# Substitutions in a minibinder against MgtE

The target is the Mg2+ transporter MgtE from Phocaeicola vulgatus.

Target sequence: MNKEELEKVEQLIEQKDSEQLKDLLAGLHPADIAELCNELDAEEARFIYLLLDNETAADVLIEMDEDARKEFLEILPSETIAKRFVDYMDSDDAVDIIREMDEDKQEEVLSHIEDIEQAGDIVDLLKYDEDTAGGLMGTEMVIVNENWSMPECLKEMRIQAEDMDEIYYVYVVDDDQRLRGVFPLKKMITSPSVSKVKHVMRKEPISVHVDTL

Starting binder sequence: HFHFDFPPSVSNESPLRLAAEFLLRGDRRERRMSAAIVNEIARRGGITIGDFQRAVAEVLAELLAR

Modelled complex:
């Protein structure tokens, strides 16, 4: 992104010079316009989208950064979002946009979509993606193979755990992804480096004291 | 060998689903119970990590719908 180009766009918006700004935007790919919009506040981005045709405006919105797009969408009426943007997207792109809104706004936007098949596709995709994300969020699992050594497990754990909040247990599988057991993280860290996961599991299985429950 | 007899009003009939429910409740005791159930299921055999992940996803989806 050209810093001088951004400054000129900001100046044209402040001056409300729609004709020069429109000429400047006409020479840019939607991705370049999105880069400009990422650096602008929501009202400045709103001024720009009013100058674009509907297909270009939808393409720009798809290309915007999530944080900037969320702020921009917050100032728009739900009917405008549906009829000026969502109607010009395929269902996959539309679901990415709609997912960023709270549930009440999502419902309002969906109610303004005139293409009932598209609205149904979006609802189906929202439900599917929520189930997938929900299955991963809050239940993140570190999975290791029973034939790995402790150093191999620690290496894989660092890869898998980069975005995880807390890890207490490691799930152990065989080469066919069959569940072999659960191994406490503490025992993985304190095990000899040459030990294989399956051998450590045999020596110290997890138990629950039934009489304390 | 453990028995996992829990009140019907709290859980389903499947040990795999019960382990998912305990995992998602999130306190330390419940996570330990989940691990113990998973180890018993693994000892019995015939279950993949994908089967457990699906059970967790199903329980999570039900919790989010409430």
């Amino acid at each position: 992104m050209n810093k001088e180009e951004l400054e000129k766009v900001e100046q044209l918006i402040e001056q409300k010079d729609s004709e020069q700004l429109k000429d400047l935007l006409a020479g840019l790919h939607p991705a370049d316009i999105a880069e400009l919009c990422n650096e602008l506040d929501a009202e400045e981005a709103r001024f720009i989208y009013l100058l674009l045709d509907n297909e270009t405006a939808a393409d720009v919105l798809i290309e915007m950064d999530e944080d900037a797009r969320k702020e921009f969408l917050e100032i728009l009426p739900s009917e405008t979002i549906a009829k000026r943007f969502v109607d010009y997207m395929d269902s996959d792109d539309a679901v990415d946009i709609i997912r960023e809104m709270d549930e009440d706004k999502q419902e309002e936007v969906l109610s303004h979509i005139e293409d009932i098949e598209q609205a149904g596709d979006i609802v189906d995709l929202l439900k599917y993606d929520e189930d997938t994300a929900g299955g991963l969020m809050g239940t993140e699992m570190v999975i290791v193979n029973e034939n790995w050594s402790m150093p191999e497990c620690l290496k894989e754990m660092r890869i898998q755990a980069e975005d995880m909040d807390e890890i207490y247990y490691v799930y152990v599988v065989d080469d066919d992804q069959r569940l072999r057991g659960v191994f406490p993280l503490k025992k993985m860290i304190t095990s000899p480096s040459v030990s294989k996961v399956k051998h450590v599991m045999r020596k110290e299985p997890i138990s629950v004291h039934v009489d304390t429950l | 060998h453990f028995h996992f007899d829990f009140p019907p009003s709290v859980s389903n009939e499947s040990p795999l689903r019960l382990a998912a429910e305990f995992l998602l409740r999130g306190d330390r005791r419940e996570r330990r119970m989940s691990a113990a159930i998973v180890n018993e299921i693994a000892r019995r055999g015939g279950i993949t990590i994908g089967d457990f992940q699906r059970a967790v996803a199903e329980v999570l989806a039900e919790l989010l719908a409430r």

Every structure and effect on binding described here comes from computation, not experiment.

## Step 1: V38->Y and A61->Y

Relative to the starting design, which is the first template, V38->Y with A61->Y is predicted to bind far worse. Binder V38, in helix 2, rests against target Y171, L179 and V182, while A61 in helix 3 has no stable contact. The variant cannot be placed reliably on the target. A tyrosine may overfill the valine's hydrophobic site, though neither substitution is tested alone. Both are dropped.

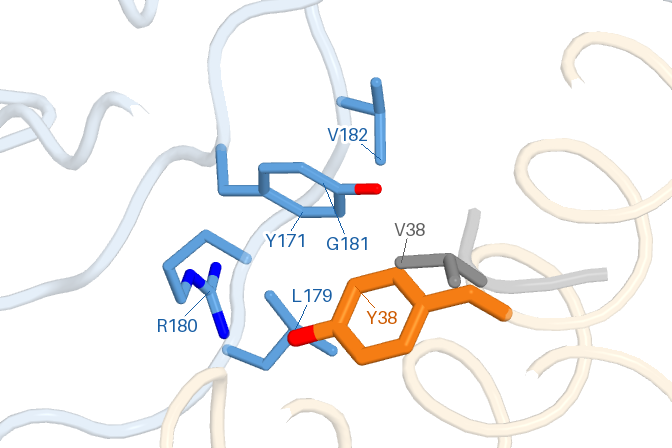
V38->Y overlaid on the template's pose near target Y171, L179 and V182, with the old side chain gray, the new one orange and target residues blue. The close-ups each come from a single predicted structure, whose polar contacts are dashed; the text goes by what most predictions agree on, which may be fewer bonds.

## Step 2: D27->T and E30->S

Introduced together, D27->T and E30->S improve the predicted affinity. Neither original residue holds a steady contact. Now binder T27, in a loop, touches target E103 and hydrogen-bonds to target E107, as does the backbone of S30 in helix 2. Removing negative charge beside these glutamates plausibly relieves repulsion.

The binder also shifts: its F6 reaches target I116, its L18 meets A119, and its R17 forms a salt bridge with D124, while its V38 leaves Y171. The pair is carried forward as the new template.

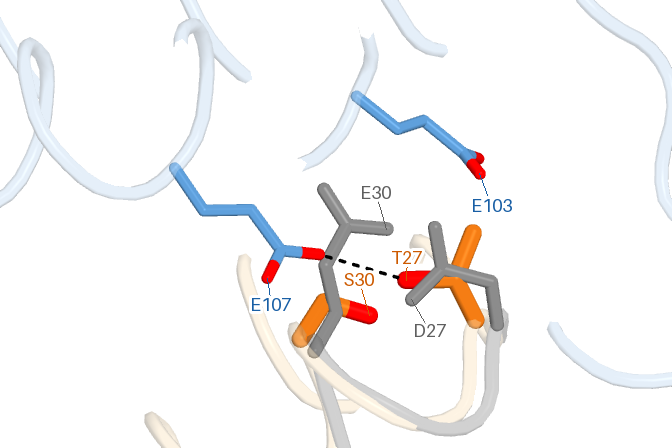
D27->T and E30->S beside target E103 and E107, with the old binder overlaid on the new pose.

## Step 3: R31->N and I49->N

The predicted consequence of R31->N with I49->N is greatly weakened binding. In the template, binder R31 in helix 2 lies against target Y168. Binder I49, in helix 3, nestles among target I143, Y171, V173 and Q177, with a backbone hydrogen bond to Q177. The variant has no dependable pose. A polar amide probably suits that largely hydrophobic patch poorly, but R31->N may contribute. The template stays.

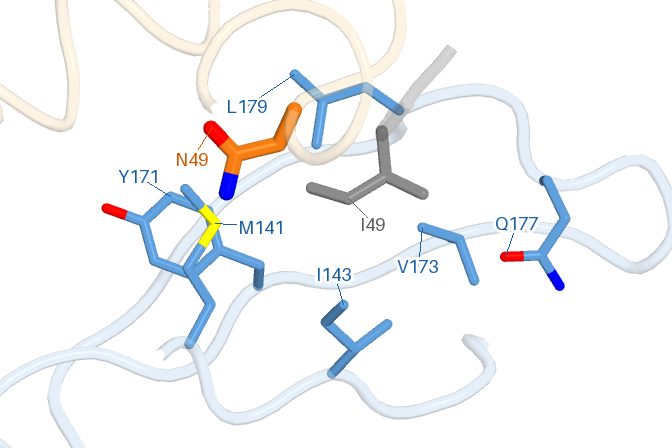
I49->N overlaid on the template's pose among target I143, Y171, V173 and Q177.

## Step 4: R25->I

Relative to the template, R25->I is expected to bind about the same. This helix 1 position trades a hydrogen bond to target Q106 for packing against target V123 and K127, while binder T27 and I49 lose some packing. The new nonpolar contact may offset those losses. R25 stays.

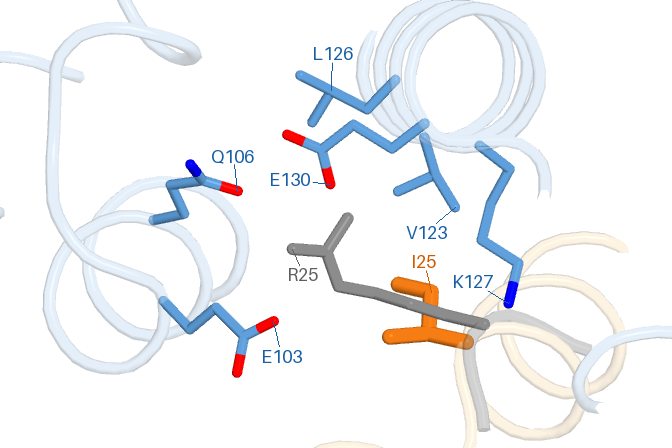
R25->I with target Q106, V123 and K127.

## Step 5: R32->E

Introduced into helix 2, R32->E gives an improved computed affinity. The arginine leans on target V208, whereas the glutamate only grazes target Y169, V208, H209 and T212, so local contacts do not explain the gain. It may arise elsewhere: binder V38 regains target Y171, binder R25 meets target E107, and binder R66 hydrogen-bonds to the backbone of target D124. Binder T27 does lose its hydrogen bond to E107. E32 joins the template.

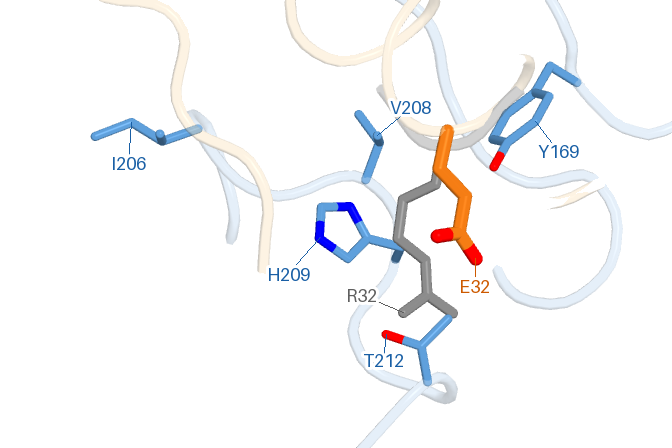
R32->E near target Y169, V208, H209 and T212.

## Step 6: A35->K

The modelled consequence of A35->K is much weaker binding. Binder A35, in helix 2, sits against target Y169. Lysine keeps that contact and adds target V182; binder E32 gains a hydrogen bond to Y169, and binder L24 loses target Y128. The likely cost is fitting a long, charged side chain into a snug, largely nonpolar site, which added contacts need not repay. A35 stays.

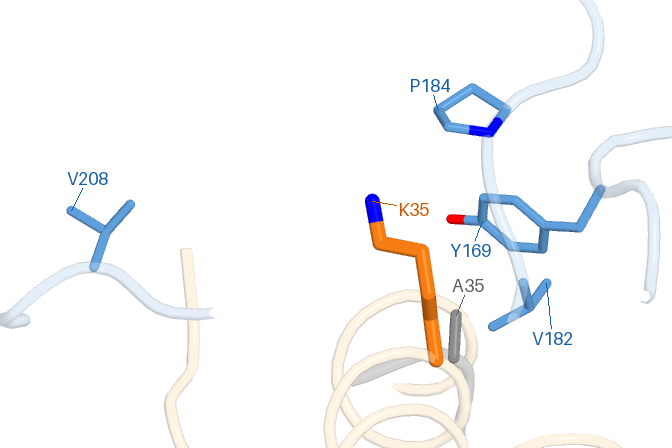
A35->K beside target Y169 and V182.

## Step 7: F22->V

Relative to the template, F22->V is predicted to bind worse. Binder F22 extends from helix 1 to target L110 and V123, and valine, apparently too short, makes no lasting contact. The pose moves, separating binder E21, L24 and R25 from target G120, Y128 and Q106, respectively. The ring seems to help seat the whole helix, and F22 is retained.

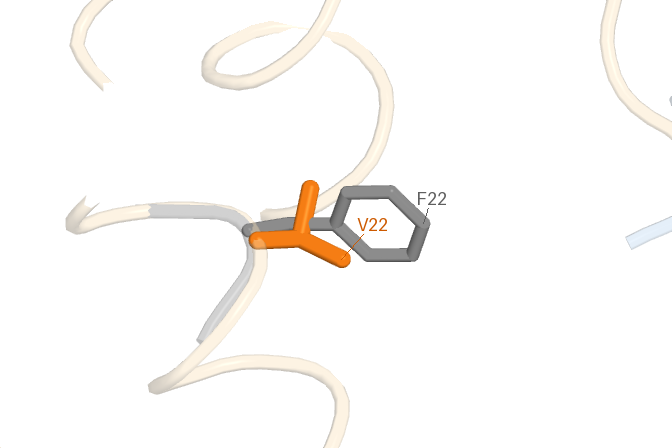
F22->V with the old binder overlaid on the new pose and no target residue near enough to draw.

## Step 8: L24->Y

Introduced into helix 1, L24->Y leaves the predicted affinity about the same. Leucine contacts target Y128, while tyrosine contacts target L136 instead, and binder T48 loses target Q177. One nonpolar contact appears to stand in for another. The template is unchanged.

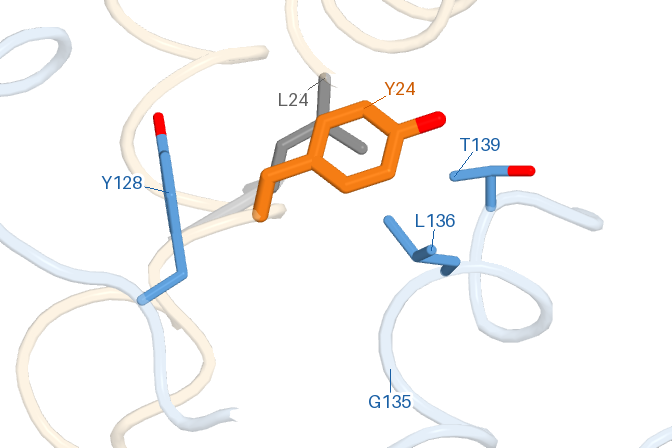
L24->Y near target Y128, L136 and T139.

## Step 9: S14->W and F52->M

The expected consequence of S14->W with F52->M is weakened binding. Binder S14, in helix 1, brushes target I116 and E117, and tryptophan finds no steady partner. In helix 3, F52 spans target M141 and Y171, but methionine keeps only M141. The pose shifts, and binder F6, L18 and E21 lose target I116, A119 and G120. Either the added bulk or the lost aromatic packing could be responsible. Neither substitution is kept.

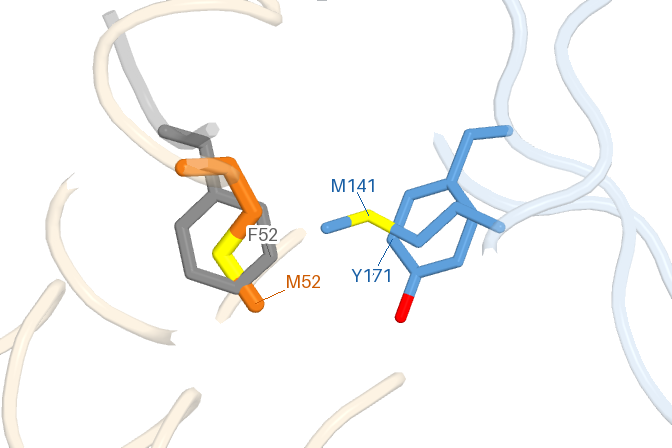
F52->M beside target M141 and Y171.

## Step 10: F22->N and R31->Y

Relative to the template, F22->N with R31->Y is computed to bind worse. Binder N22 gives up the phenylalanine's contacts with target L110 and V123, while binder Y31 keeps target Y168 and adds Y169. In the altered pose, binder H3 and F4 form backbone hydrogen bonds with target V208, but binder F6, L18 and E21 lose packing. The resemblance to step 7 points to the missing F22 ring, without clearing R31->Y. Both are dropped.

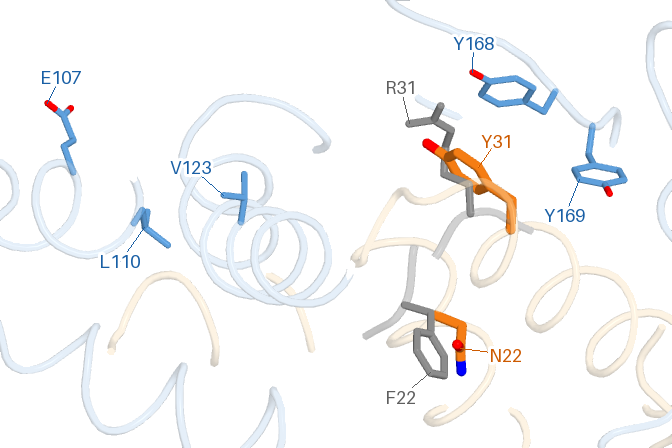
F22->N and R31->Y with target L110, V123, Y168 and Y169.

## Step 11: E21->H

Introduced into helix 1, E21->H gives a modelled affinity that is roughly conserved. Binder E21 touches target G120 and V123, close to the like charge of target D124. Histidine removes that charge and packs against V123 and D124. Binder M33 gains target L110, but binder L24 and R25 lose packing, which may cancel any benefit. E21 stays.

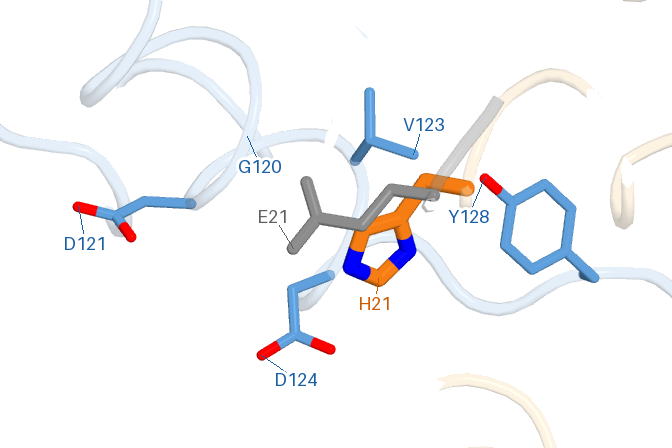
E21->H near target G120, V123 and D124.

## Step 12: L18->Y

The predicted consequence of L18->Y is weakened binding. Binder L18, in helix 1, fits against I116 and A119 on a target helix, whereas tyrosine merely skims target E117. The binder moves, its F6 losing target I116 and its E21 losing target G120 and V123. The larger ring probably cannot fit where the helices approach so closely. L18 is retained.

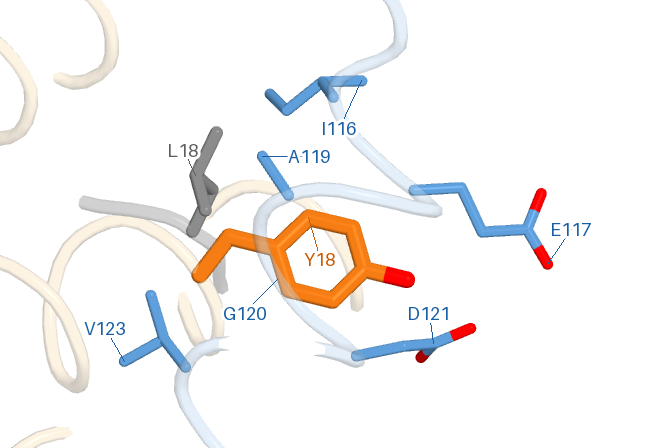
L18->Y beside target I116, E117 and A119.

## Step 13: F2->Y

Relative to the template, F2->Y is expected to bind about equally well. In the binder's N-terminal loop, both rings touch target S111. Tyrosine adds target V208 and H209, including a backbone hydrogen bond to V208. Meanwhile binder L24 and T27 lose target Y128 and E103, perhaps evening the balance. The substitution is not carried forward.

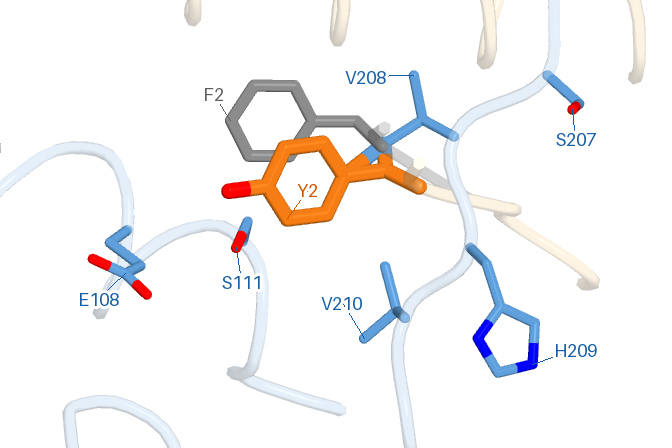
F2->Y with target S111, V208 and H209.

## Step 14: N39->A

Introduced into helix 2, N39->A essentially conserves the computed affinity. Binder N39 packs against target V182 and hydrogen-bonds to its backbone, while alanine makes only glancing contact with target V182 and I206. The bond seems to add little, possibly because burying an amide costs about what the bond returns. The template keeps N39.

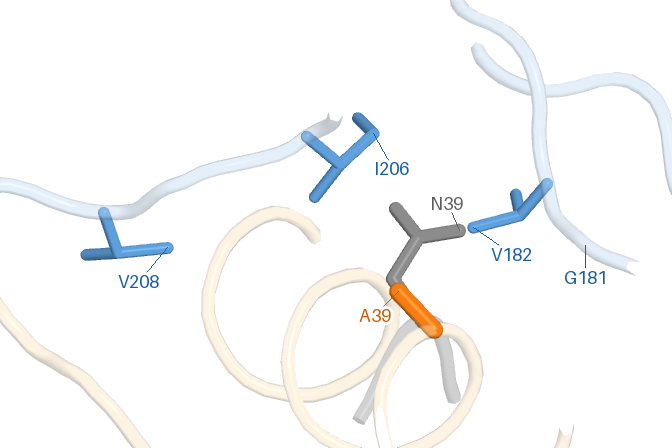
N39->A near target V182 and I206.

## Step 15: F52->W

The modelled consequence of F52->W is binding preserved at about the same level. Tryptophan covers target M141 and Y171, as phenylalanine does. Nearby, binder I47 gains packing with target L179, and binder V38 loses Y171. The site appears to accept a larger aromatic ring without rewarding it. F52 stays.

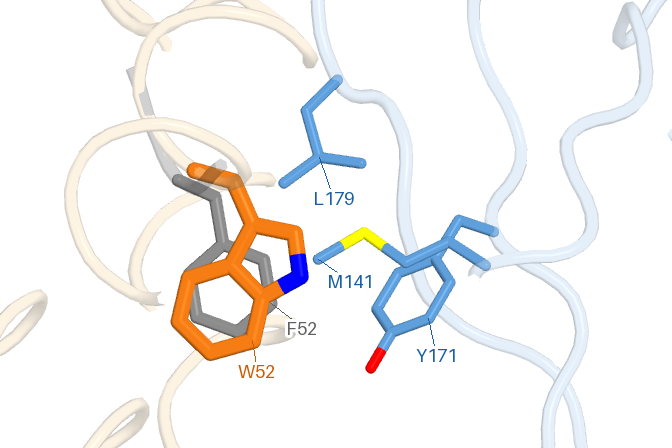
F52->W beside target M141, Y171 and L179.

## Step 16: F2->R and I49->N

Relative to the template, F2->R with I49->N is predicted to bind far worse. The substitutions remove the ring that touches target S111 and the isoleucine lodged against target I143, Y171 and V173, and no reliable pose emerges. Since step 3 shares both I49->N and this outcome, that substitution is the likelier cause, although it is never tested alone. Neither is kept.

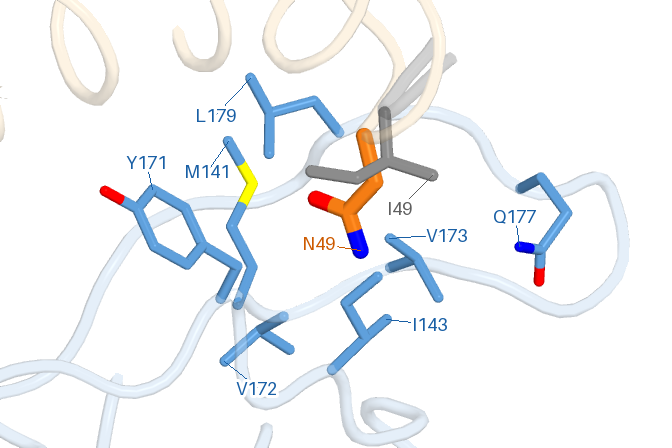
I49->N overlaid on the template's pose near target I143, Y171, V173 and Q177.

## Step 17: L24->I

Introduced into the binder, L24->I gives much the same predicted affinity. The side chain exchanges target Y128 for target K127 and T139. Binder T27 and S30 gain hydrogen bonds to target E107, while binder T27 and L63 lose packing with target E103 and Y128. As in step 8, position 24 seems able to use several neighboring surfaces. L24 stays.

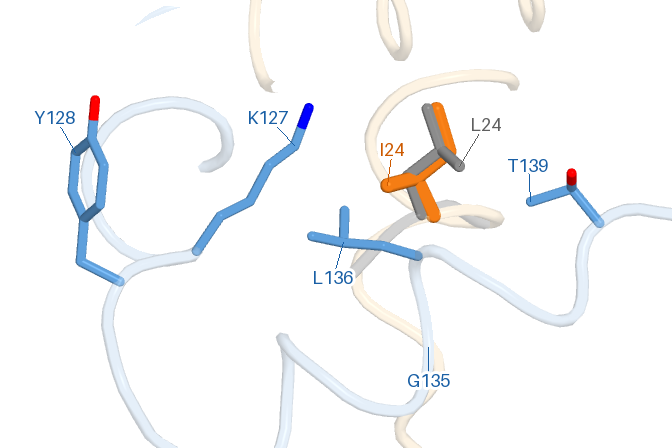
L24->I with target K127, Y128 and T139.

## Step 18: L60->R

The computed consequence of L60->R is strengthened binding. In helix 3, leucine only brushes target L136, and arginine only brushes target M137 and T139, so direct contacts offer little explanation. The pose shifts, however: binder F2 and H3 gain backbone hydrogen bonds with target H209 and S111, respectively, and binder F6 meets target V208, while binder E21, L24 and T27 lose some packing. The gain may reflect this reseating, or added positive charge against an acidic target. R60 is carried forward.

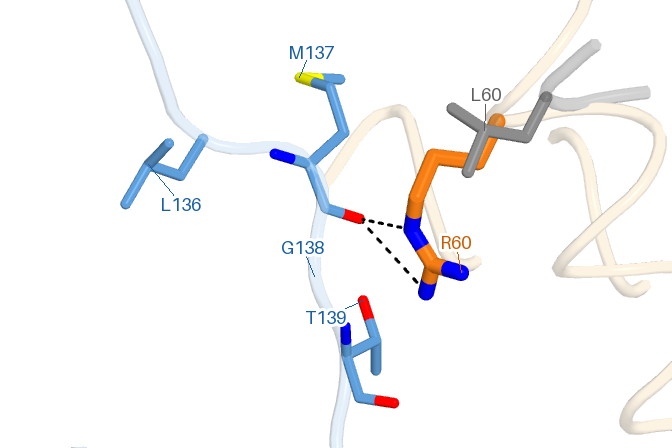
L60->R near target L136, M137 and T139.

## The design with D27->T, E30->S, R32->E and L60->R

The best design overall carries these four substitutions. It is predicted to bind far better than the start, and its interface is modelled with confidence.

Final binder sequence: HFHFDFPPSVSNESPLRLAAEFLLRGTRRSREMSAAIVNEIARRGGITIGDFQRAVAEVRAELLAR

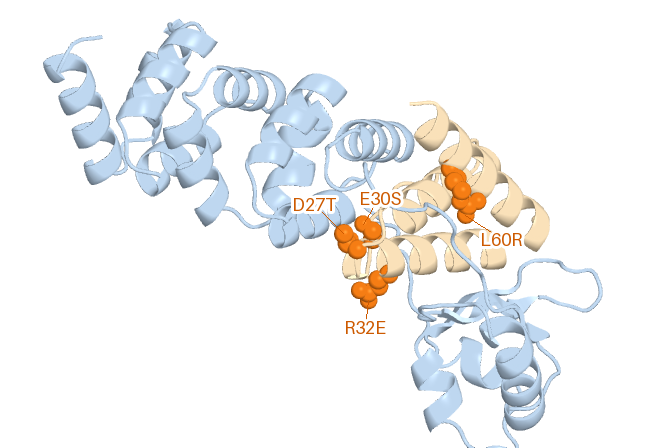
The whole final complex, with the target pale blue, the binder pale orange and the side chains that differ from the start as orange spheres.

## What the predictions favor

On the target's strands, the predictions favor closely fitting nonpolar side chains. Binder position 35 does much better with alanine than lysine against target Y169. Paired substitutions suggest keeping a compact V38 against target Y171, L179 and V182, and a hydrophobic I49 against target I143, Y171 and V173. Either phenylalanine or tryptophan serves at binder position 52, over target M141 and Y171.

On the target's helices, they favor leucine at binder position 18 against target I116 and A119, and phenylalanine at 22 against target L110 and V123. Small, neutral polar residues at binder positions 27 and 30 are jointly preferred to acids near target E103 and E107. Binder E32 and R60 also help, perhaps indirectly. Binder positions 2, 21, 24, 25 and 39 tolerate the single substitutions tried, without clear gain.

The predictions argue against a long, charged residue at binder position 35, tyrosine at 18 and a smaller residue at 22. Less certainly, they also disfavor bulk at 38 and a polar side chain at 49.